Editing a nanobody against an energy-coupling factor transporter subunit

The surface this binder covers joins the target's N-terminal tail, a short strand, a neighbouring helix and loops near the C-terminus. The target is the ATP-binding protein of an energy-coupling factor transport system from Hydrogenoanaerobacterium, and the binder is a 119-residue nanobody. All structures and outcomes here are computed, with nothing measured.

Target sequence: MDLLTAVEVTQLCLSYGERDVFSDISFRVNFGDIIGISGKSGCGKSSLLHCLCGIIPRFIPANIKGTVKIMGCDLAQMSLAEISTKIGLVGQNPETQVFMPTVEDEIAFGLENMCIAPVEIEQRIDWALDCVGMNGHRKTKPALLSGGQKQLIALACALSMDASIFLFDEPLAFVDEEGRKKLLPIIKNLAQDGKVVIMVDHMSENLQICNSIIGLENGTAKEHFNDTYTARY

Starting nanobody: QVQLQESGGGLVQAGGSLRLSCAASGIIPKNPAWAWYRQTPGKQRERIAIIAAKGRIFYVDSVKGRFTISRDDAKNTMYLQMNSLIPEDTAVYYCNLRQFDDYVTTDFWGRGTQVTVSS

Predicted complex (target, then binder):
């Protein structure tokens, strides 16, 4: 089924005990979109991404109301395995995301946990590394990779799991200009393939690749088109 | 820059069919995504069908099975075949062409064509 709506958020509210983070957030994201989430540091952007991929409330306890639908399915009813095959999260700090002895081991870890046959695991590793331009680093220890290269490996892990929705939490924060020049074209290619990108950042220059922006301010959200690219005419 | 012109709209009775065309002229982006949107008064534009730049096709649930999006790259033209039309399909239909640069995403819009489905 080629359903256009990939993510549907309805009246989402989040609090940690008595601390309210955001309330009544609603929006839709379609396949082929690159959506930016903007706002000041500490306003709940990372928490919003965690709600979209089930980290909140499953691994980070919180009070949550409203619904999140992923490809037509209520996220609350999805298993962790189902979530992992649909949604990939690339976190802000590359040092906390890449853990295994080699790059190929890092990618294989999730696939082995899904009981995928060894021959297919090899095929997926090759394909995922090709997608991010890291084939030459298959046997490399992750500790030897740059921050940008570690972000590419985190993305390769999500690609290997056959994810269609990619969440980026300030993916350029610890990445130099060379890494930026490699990462942004790959993000573009995801959308060109009909995938979804939802990207959190506080710097407007990093969000120019996005076709639409959701501003998260004072615990609420307003969606608007990215006037920067439409105003270029 | 690219210019987009929709055609093929009009009045049709429920159960009927229409074929919309969107012709691109001028400086045409390389490897764009193509989409049809529609808008009814008082509502935001709704994306109803896309052809991703690499060819994957998506439909909103309300038109799936009834509408078919296609493109002819030689003519720089996109089509929407609309079958089994219902009054709820009444809207202005817009052509959209999306260019993904490495650093910037740009949307280009047509001026729209009215489709009216009478009961």

Numbering runs sequentially along each chain, not by an antibody scheme. Each step edits the working design, the best nanobody so far, beginning with the starting sequence.

Step 1 changes Phe58 to Leu and Tyr103 to Asp. Phe58, in CDR2, rests against target Asp2, Leu3, Leu4, Phe31 and Gly194; Tyr103, in CDR3, touches target Leu184 and shares a backbone hydrogen bond with Ile209. Should this raise or lower predicted binding?

Lower it, sharply. The binder cannot be placed reliably. Losing aromatic surface may be responsible, but the edits cannot be judged separately.

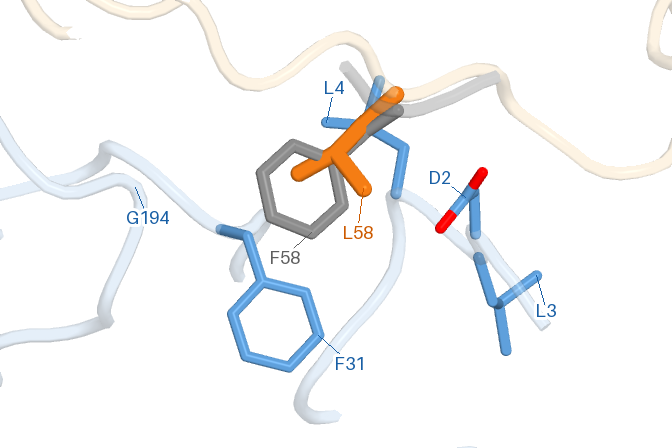
Phe58 to Leu, with the old side chain gray, the new one orange and target residues, including Leu4 and Phe31, blue. Each close-up shows one of several predicted models, with close polar atoms joined by dashes; the text follows the consensus of the predictions, so the two can differ.

Step 2 changes Ile57 to Ala, Asp101 to Tyr and Thr105 to Ile. Ile57 grazes target Asp2, and Asp101 grazes target Lys188 and Ile209. Thr105 hydrogen-bonds to the target backbone at Gln208 and Ile209 and touches Asn211. Is the prediction better, worse or a tie?

Far worse, with no dependable binding geometry. Isoleucine lacks threonine's hydroxyl, which may matter beside exposed backbone.

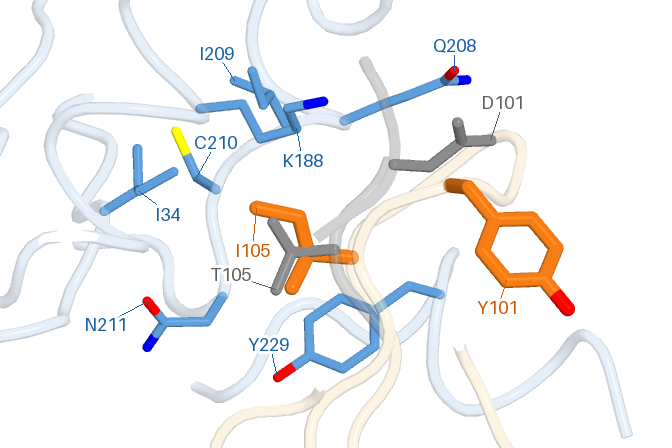
Thr105 to Ile and Asp101 to Tyr, overlaid on the earlier pose near target Lys188, Ile209 and Asn211.

Step 3 changes Asn31 to Lys and Phe58 to Leu. Asn31, in CDR1, brushes target Gln192, while Phe58 covers the patch around target Leu4 and Phe31. What should happen to target engagement?

Much weaker engagement is predicted, and the placement is uncertain. Leu58 is shared with step 1, suggesting that it fills the patch poorly.

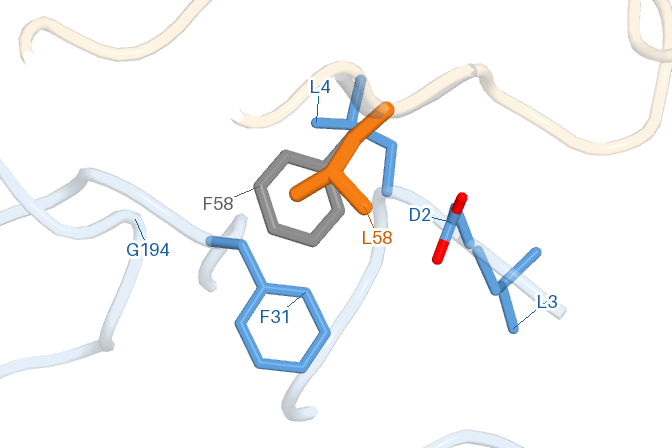
Phe58 to Leu, overlaid on the earlier pose near target Leu4, Phe31 and Gly194.

Step 4 changes Ile50 to Phe, Phe100 to Trp and Tyr103 to Gln. Ile50 touches target Leu4; Phe100 lies against target Ile34, Lys188, Ala191 and Gln192; Tyr103 meets target Leu184 and Ile209. What is the consequence for binding?

Predicted binding becomes stronger, and all three edits enter the working design. Phe50 adds contact with target Gly32, Trp100 gives up target Ile34, and Gln103 leaves target Leu184 but keeps the backbone bond. Binder Arg47 and Arg98 gain hydrogen bonds to the target backbone at Phe31 and Gly32, respectively. A closer fit there may explain the gain, though no edit is isolated.

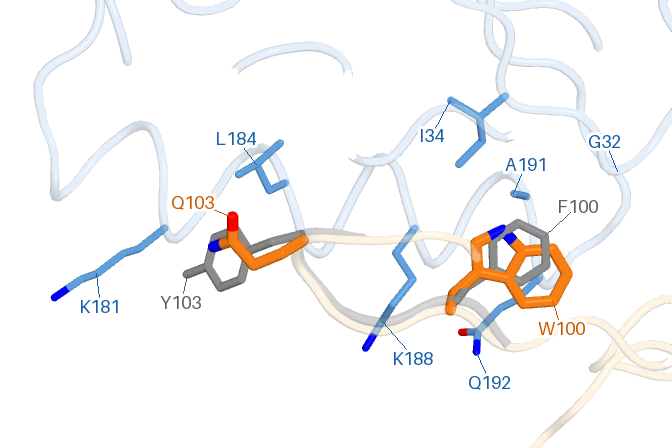
Phe100 to Trp and Tyr103 to Gln, with target Ile34, Leu184, Lys188 and Gln192.

Step 5 changes Phe50 to Trp, Asp102 to Glu and Thr105 to Lys. Phe50 touches target Leu4 and Gly32, Asp102 forms a salt bridge with target Lys188, and Thr105 meets target Ile209 and Asn211. True or false: this variant is predicted to bind less tightly?

True, by a wide margin, and no trustworthy complex emerges. Every replacement is larger, so crowding is plausible.

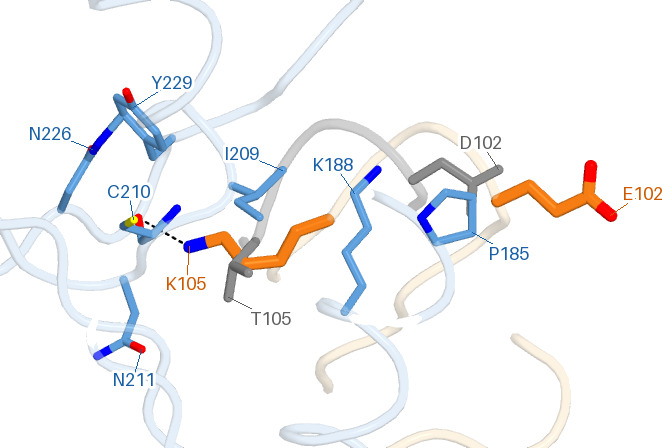
Thr105 to Lys and Asp102 to Glu, with target Lys188, Ile209 and Asn211.

Step 6 changes Phe50 to Leu, Ile57 to Leu and Tyr59 to Arg. Phe50 sits against target Leu4 and Gly32, Ile57 grazes target Asp2, and Tyr59 pairs its backbone with target Asp2 and Leu4. Would binding be expected to rise or fall?

To fall steeply. The model settles on no reliable arrangement. Losing the ring at position 50 could loosen packing, though either other edit could contribute.

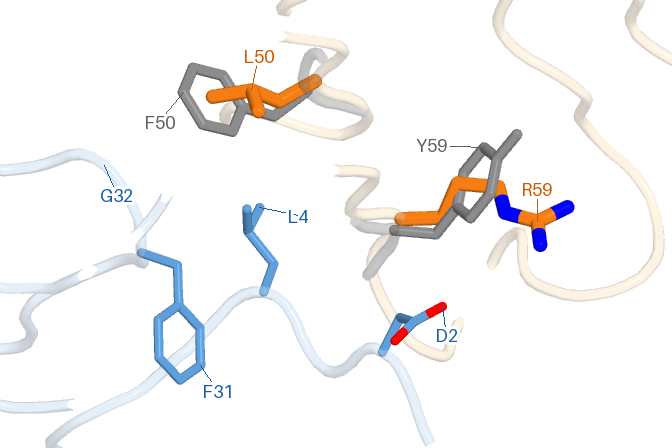
Phe50 to Leu and Tyr59 to Arg, overlaid on the earlier pose near target Asp2, Leu4 and Gly32.

Step 7 changes Phe58 to Leu, Trp100 to Phe and Val104 to Ile. Phe58 contacts target Asp2, Leu4, Phe31 and Gly194; Trp100 lies on target Lys188, Ala191 and Gln192; Val104 skims target Gln208 and Ile209. Better, worse or a tie?

Worse, as computed. Phe100 regains target Ile34 and Ile104 stays peripheral, but Leu58 reaches only target Leu4 and Phe31. Binder Tyr59 loses its backbone pairing, although binder Arg56 gains a hydrogen bond to target Gly194. The Phe58 ring may help hold the target's tail in position.

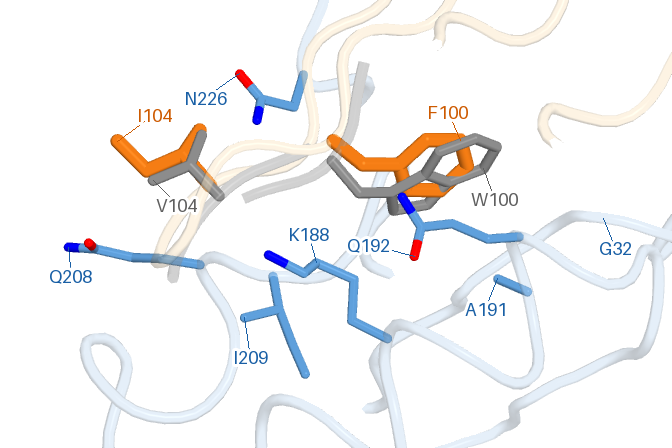
Trp100 to Phe and Val104 to Ile, with target Lys188, Ala191, Gln208 and Ile209.

Step 8 changes Tyr59 to Leu and Asp107 to Gly. Tyr59 pairs with target Asp2 and Leu4, while Asp107 lightly contacts target Asn211, Thr228 and Ala231. How should engagement respond?

It is predicted to weaken greatly. The binder shifts, Leu59 keeps its backbone bond only to target Leu4, and Gly107 makes no lasting contact. Frayed pairing or a more flexible CDR3 could be responsible.

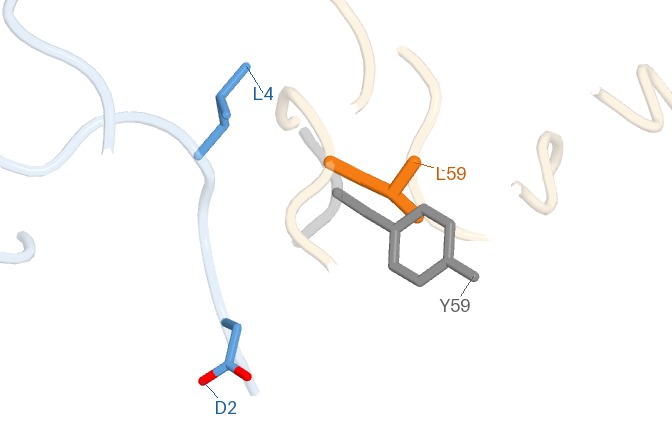
Tyr59 to Leu, with target Asp2 and Leu4.

Step 9 changes Tyr59 to Trp, Arg98 to Tyr and Gln103 to Leu. Tyr59 pairs with the target's tail, and Gln103 with target Ile209. Arg98 forms a salt bridge with target Asp33, hydrogen-bonds to Gly32 and touches Asn211. What does this do to binding?

Modelled binding becomes far weaker, without a credible pose. Tyrosine cannot replace arginine's charge, a likely contributor.

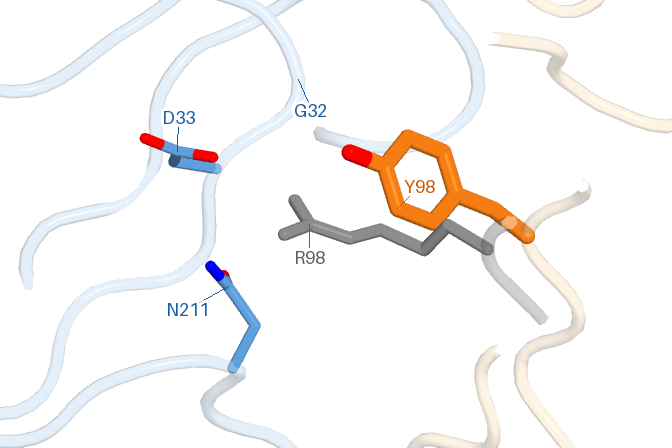
Arg98 to Tyr, with target Gly32, Asp33 and Asn211.

Step 10 changes Asn31 to Asp, Phe50 to Ile and Asp101 to Gly. Asn31 and Asp101 only brush target Gln192 and Lys188, respectively; Phe50 touches target Leu4 and Gly32. True or false: predicted binding loosens?

True, drastically, and the binder's position is unresolved. The starting design tolerates Ile50, so the contacts alone do not explain so large a loss.

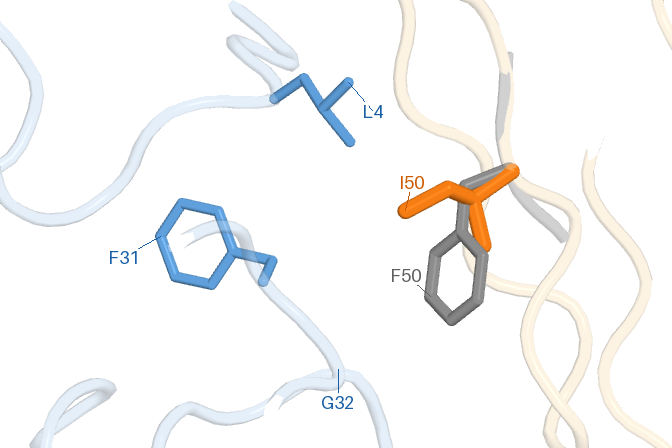
Phe50 to Ile, overlaid on the earlier pose near target Leu4, Phe31 and Gly32.

Step 11 changes Tyr59 to Gly and Trp100 to Met. Tyr59 pairs with target Asp2 and Leu4, and Trp100 rests on target Lys188, Ala191 and Gln192. Should this raise or lower predicted binding?

Raise it, and both edits join the working design. Gly59 keeps the pairing, which needs no side chain. Binder Ile57 now touches target Met1 and pairs with Asp2, while binder Arg98 loses its bond to target Gly32. Met100 trades target Gln192 for Ile34. Longer backbone pairing and a flexible hydrophobic side chain may both help.

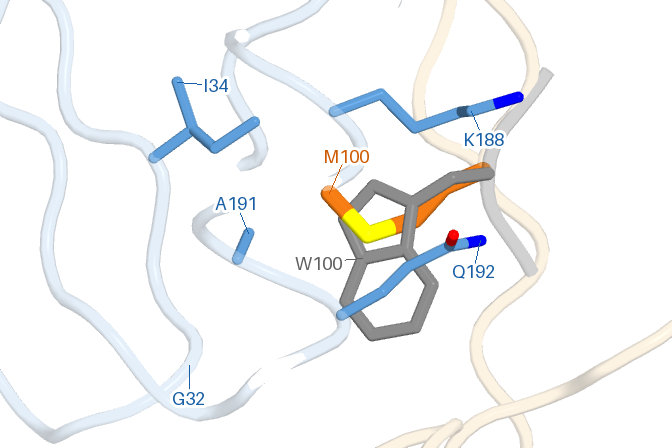
Trp100 to Met, with target Ile34, Lys188, Ala191 and Gln192.

Step 12 changes Gly59 to Gln, Arg98 to Tyr and Asp101 to Gln. Gly59 pairs with the target's tail, Arg98 meets target Asp33 and Asn211, and Asp101 skims target Lys188 and Ile209. Is the prediction better, worse or a tie?

Much worse, with no convincing placement. As in step 9, removing the charge facing target Asp33 is a reasonable suspect.

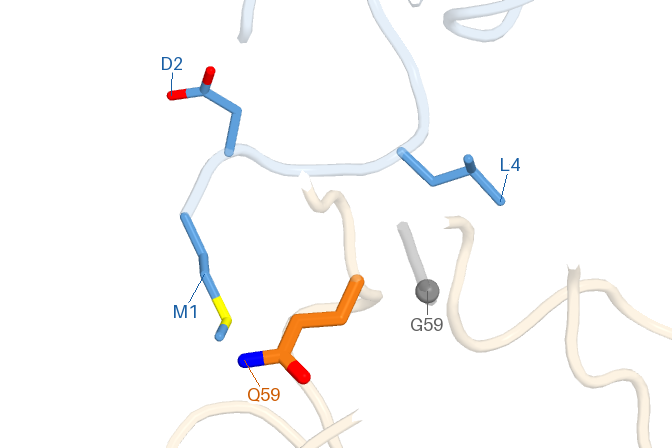
Gly59 to Gln, with target Met1, Asp2 and Leu4.

Step 13 changes Asp101 to Gln and Gln103 to Ser. Asp101 grazes target Lys188 and Ile209, and Gln103 shares a backbone bond with the latter. What follows for engagement?

Far weaker engagement is expected. Ser103 keeps the bond and touches target Leu184, while Gln101 has no persistent contact. Between them, binder Asp102 loses target Pro185 and its salt bridge to Lys188, suggesting that its neighbours help position it.

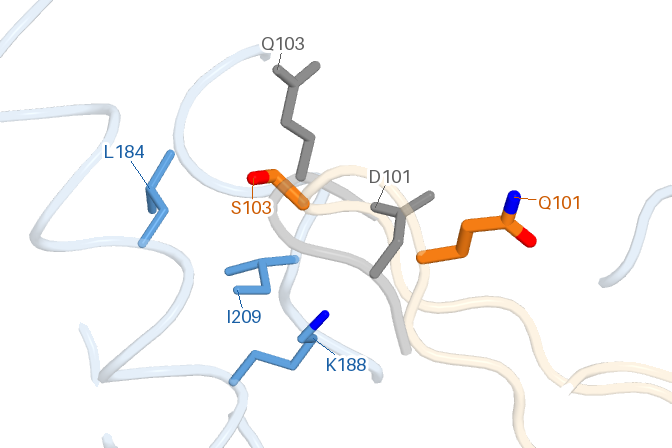
Gln103 to Ser and Asp101 to Gln, with target Leu184, Lys188 and Ile209.

Step 14 changes Phe58 to Gly and Arg98 to Tyr. Phe58 covers the patch around target Leu4 and Phe31, and Arg98 meets target Asp33 and Asn211. How is binding affected?

Predicted binding becomes much weaker, and the complex is poorly defined. Removing hydrophobic packing and a salt bridge together probably costs too much.

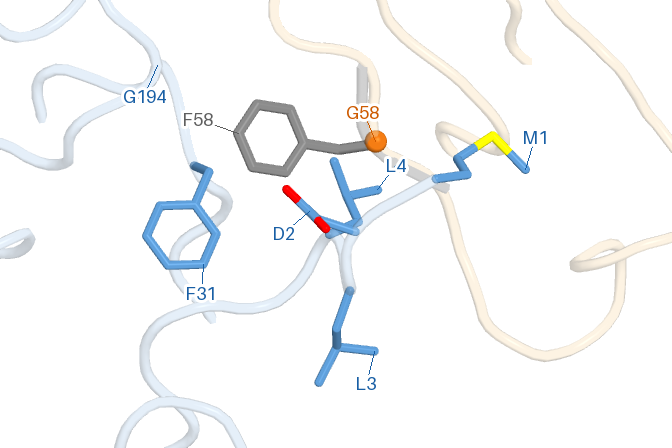
Phe58 to Gly, overlaid on the earlier pose near target Leu4, Phe31 and Gly194.

Step 15 changes Pro32 to Lys, Phe50 to Ile and Gly59 to Tyr. Pro32 has no regular target partner, Phe50 touches target Gly32, and Gly59 pairs with target Asp2 and Leu4. True or false: modelled binding is less tight?

True, far less, with no reliable pose. Ile50 and Tyr59 coexist in the starting design, so suspicion falls partly on losing a proline that may shape CDR1.

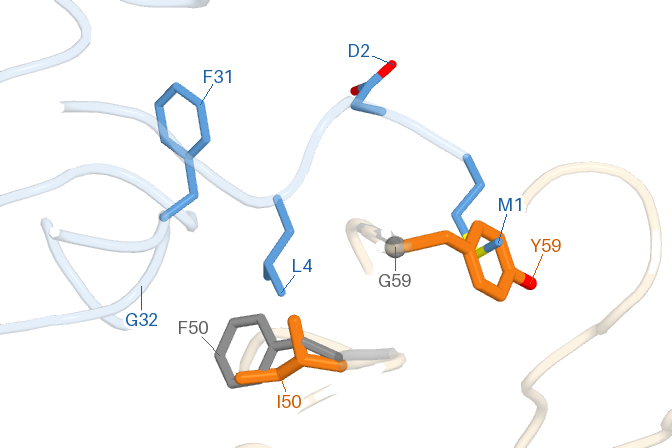
Phe50 to Ile and Gly59 to Tyr, overlaid on the earlier pose near target Asp2, Leu4 and Gly32.

Step 16 changes Phe58 to Asn, Asp107 to Glu and Phe108 to Leu. Phe58 contacts target Asp2, Leu4, Phe31 and Gly194; Asp107 skims target Asn211, Thr228 and Thr230; Phe108 has no consistent contact. Would binding be expected to rise or fall?

To fall substantially. Asn58 hydrogen-bonds to target Leu3 and touches only Leu3 and Leu4. Glu107 hydrogen-bonds to target Asn211, and Leu108 brushes target Tyr229. Despite some gains elsewhere, binder Ala53 and Gly59 lose backbone bonds to target Gln192 and Leu4, respectively. New polar contacts apparently cannot replace the aromatic packing.

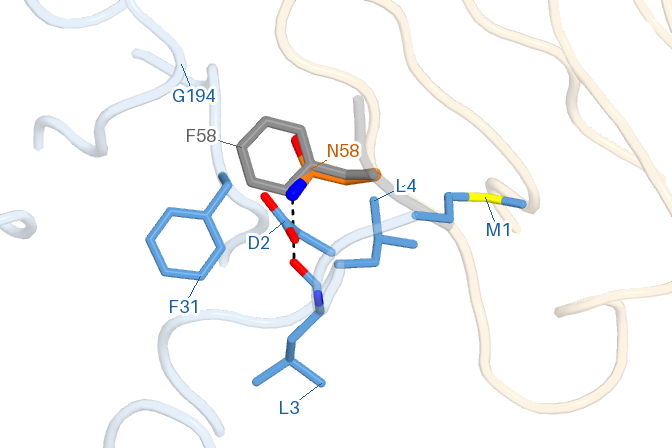
Phe58 to Asn, with target Leu3, Leu4, Phe31 and Gly194.

Step 17 changes Ile57 to Leu and Asp107 to Tyr. Ile57 touches target Met1 and pairs with Asp2; Asp107 grazes target Asn211, Thr228 and Thr230. Better, worse or a tie?

Far worse, by prediction. Leu57 keeps those contacts and Tyr107 only skims the target's C-terminal region, but the binder moves. Although some contacts form, binder Lys54 loses target Gln192 and binder Arg98 loses its salt bridge to target Asp33. The bulky tyrosine may drive the shift.

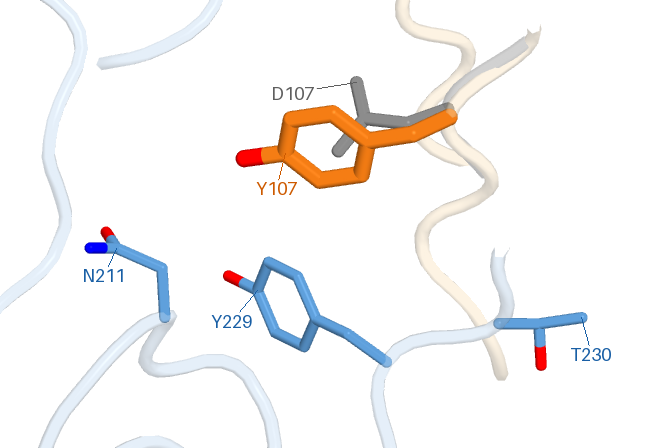
Asp107 to Tyr, with the old binder overlaid on the new pose near target Asn211, Tyr229 and Thr230.

The best design overall comes from step 11 and carries Ile50 to Phe, Tyr59 to Gly, Phe100 to Met and Tyr103 to Gln. It is predicted to bind far better than the start, with a confidently modelled interface.

Final nanobody: QVQLQESGGGLVQAGGSLRLSCAASGIIPKNPAWAWYRQTPGKQRERIAFIAAKGRIFGVDSVKGRFTISRDDAKNTMYLQMNSLIPEDTAVYYCNLRQMDDQVTTDFWGRGTQVTVSS

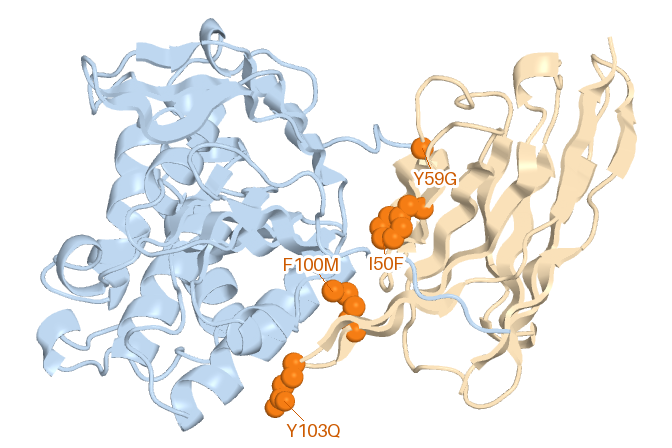
The final complex, with the target pale blue, the binder pale orange and side chains that differ from the start as orange spheres.

The predictions favor a binder whose backbone at positions 57 and 59 pairs with the target's tail, with Phe58 covering target Leu4 and Phe31 and Phe50 against target Gly32. They favor glycine at binder position 59 and a flexible hydrophobic residue such as Met100 between target Ile34 and the helix. Binder Arg47 and Arg98 complement target Asp33, and binder Asp102 complements target Lys188. Backbone bonds also join binder Ala53 and Lys54 to target Gln192, and binder Gln103 and Thr105 to the target's Gln208–Ile209 stretch.

Because every step combines edits, these preferences are inferences. The predictions argue against shrinking binder Phe58, removing the charge of Arg98, or adding bulk at 105 or 107. They also favor keeping binder Pro32 and Asp101, which make little or no contact but may hold the loops in shape.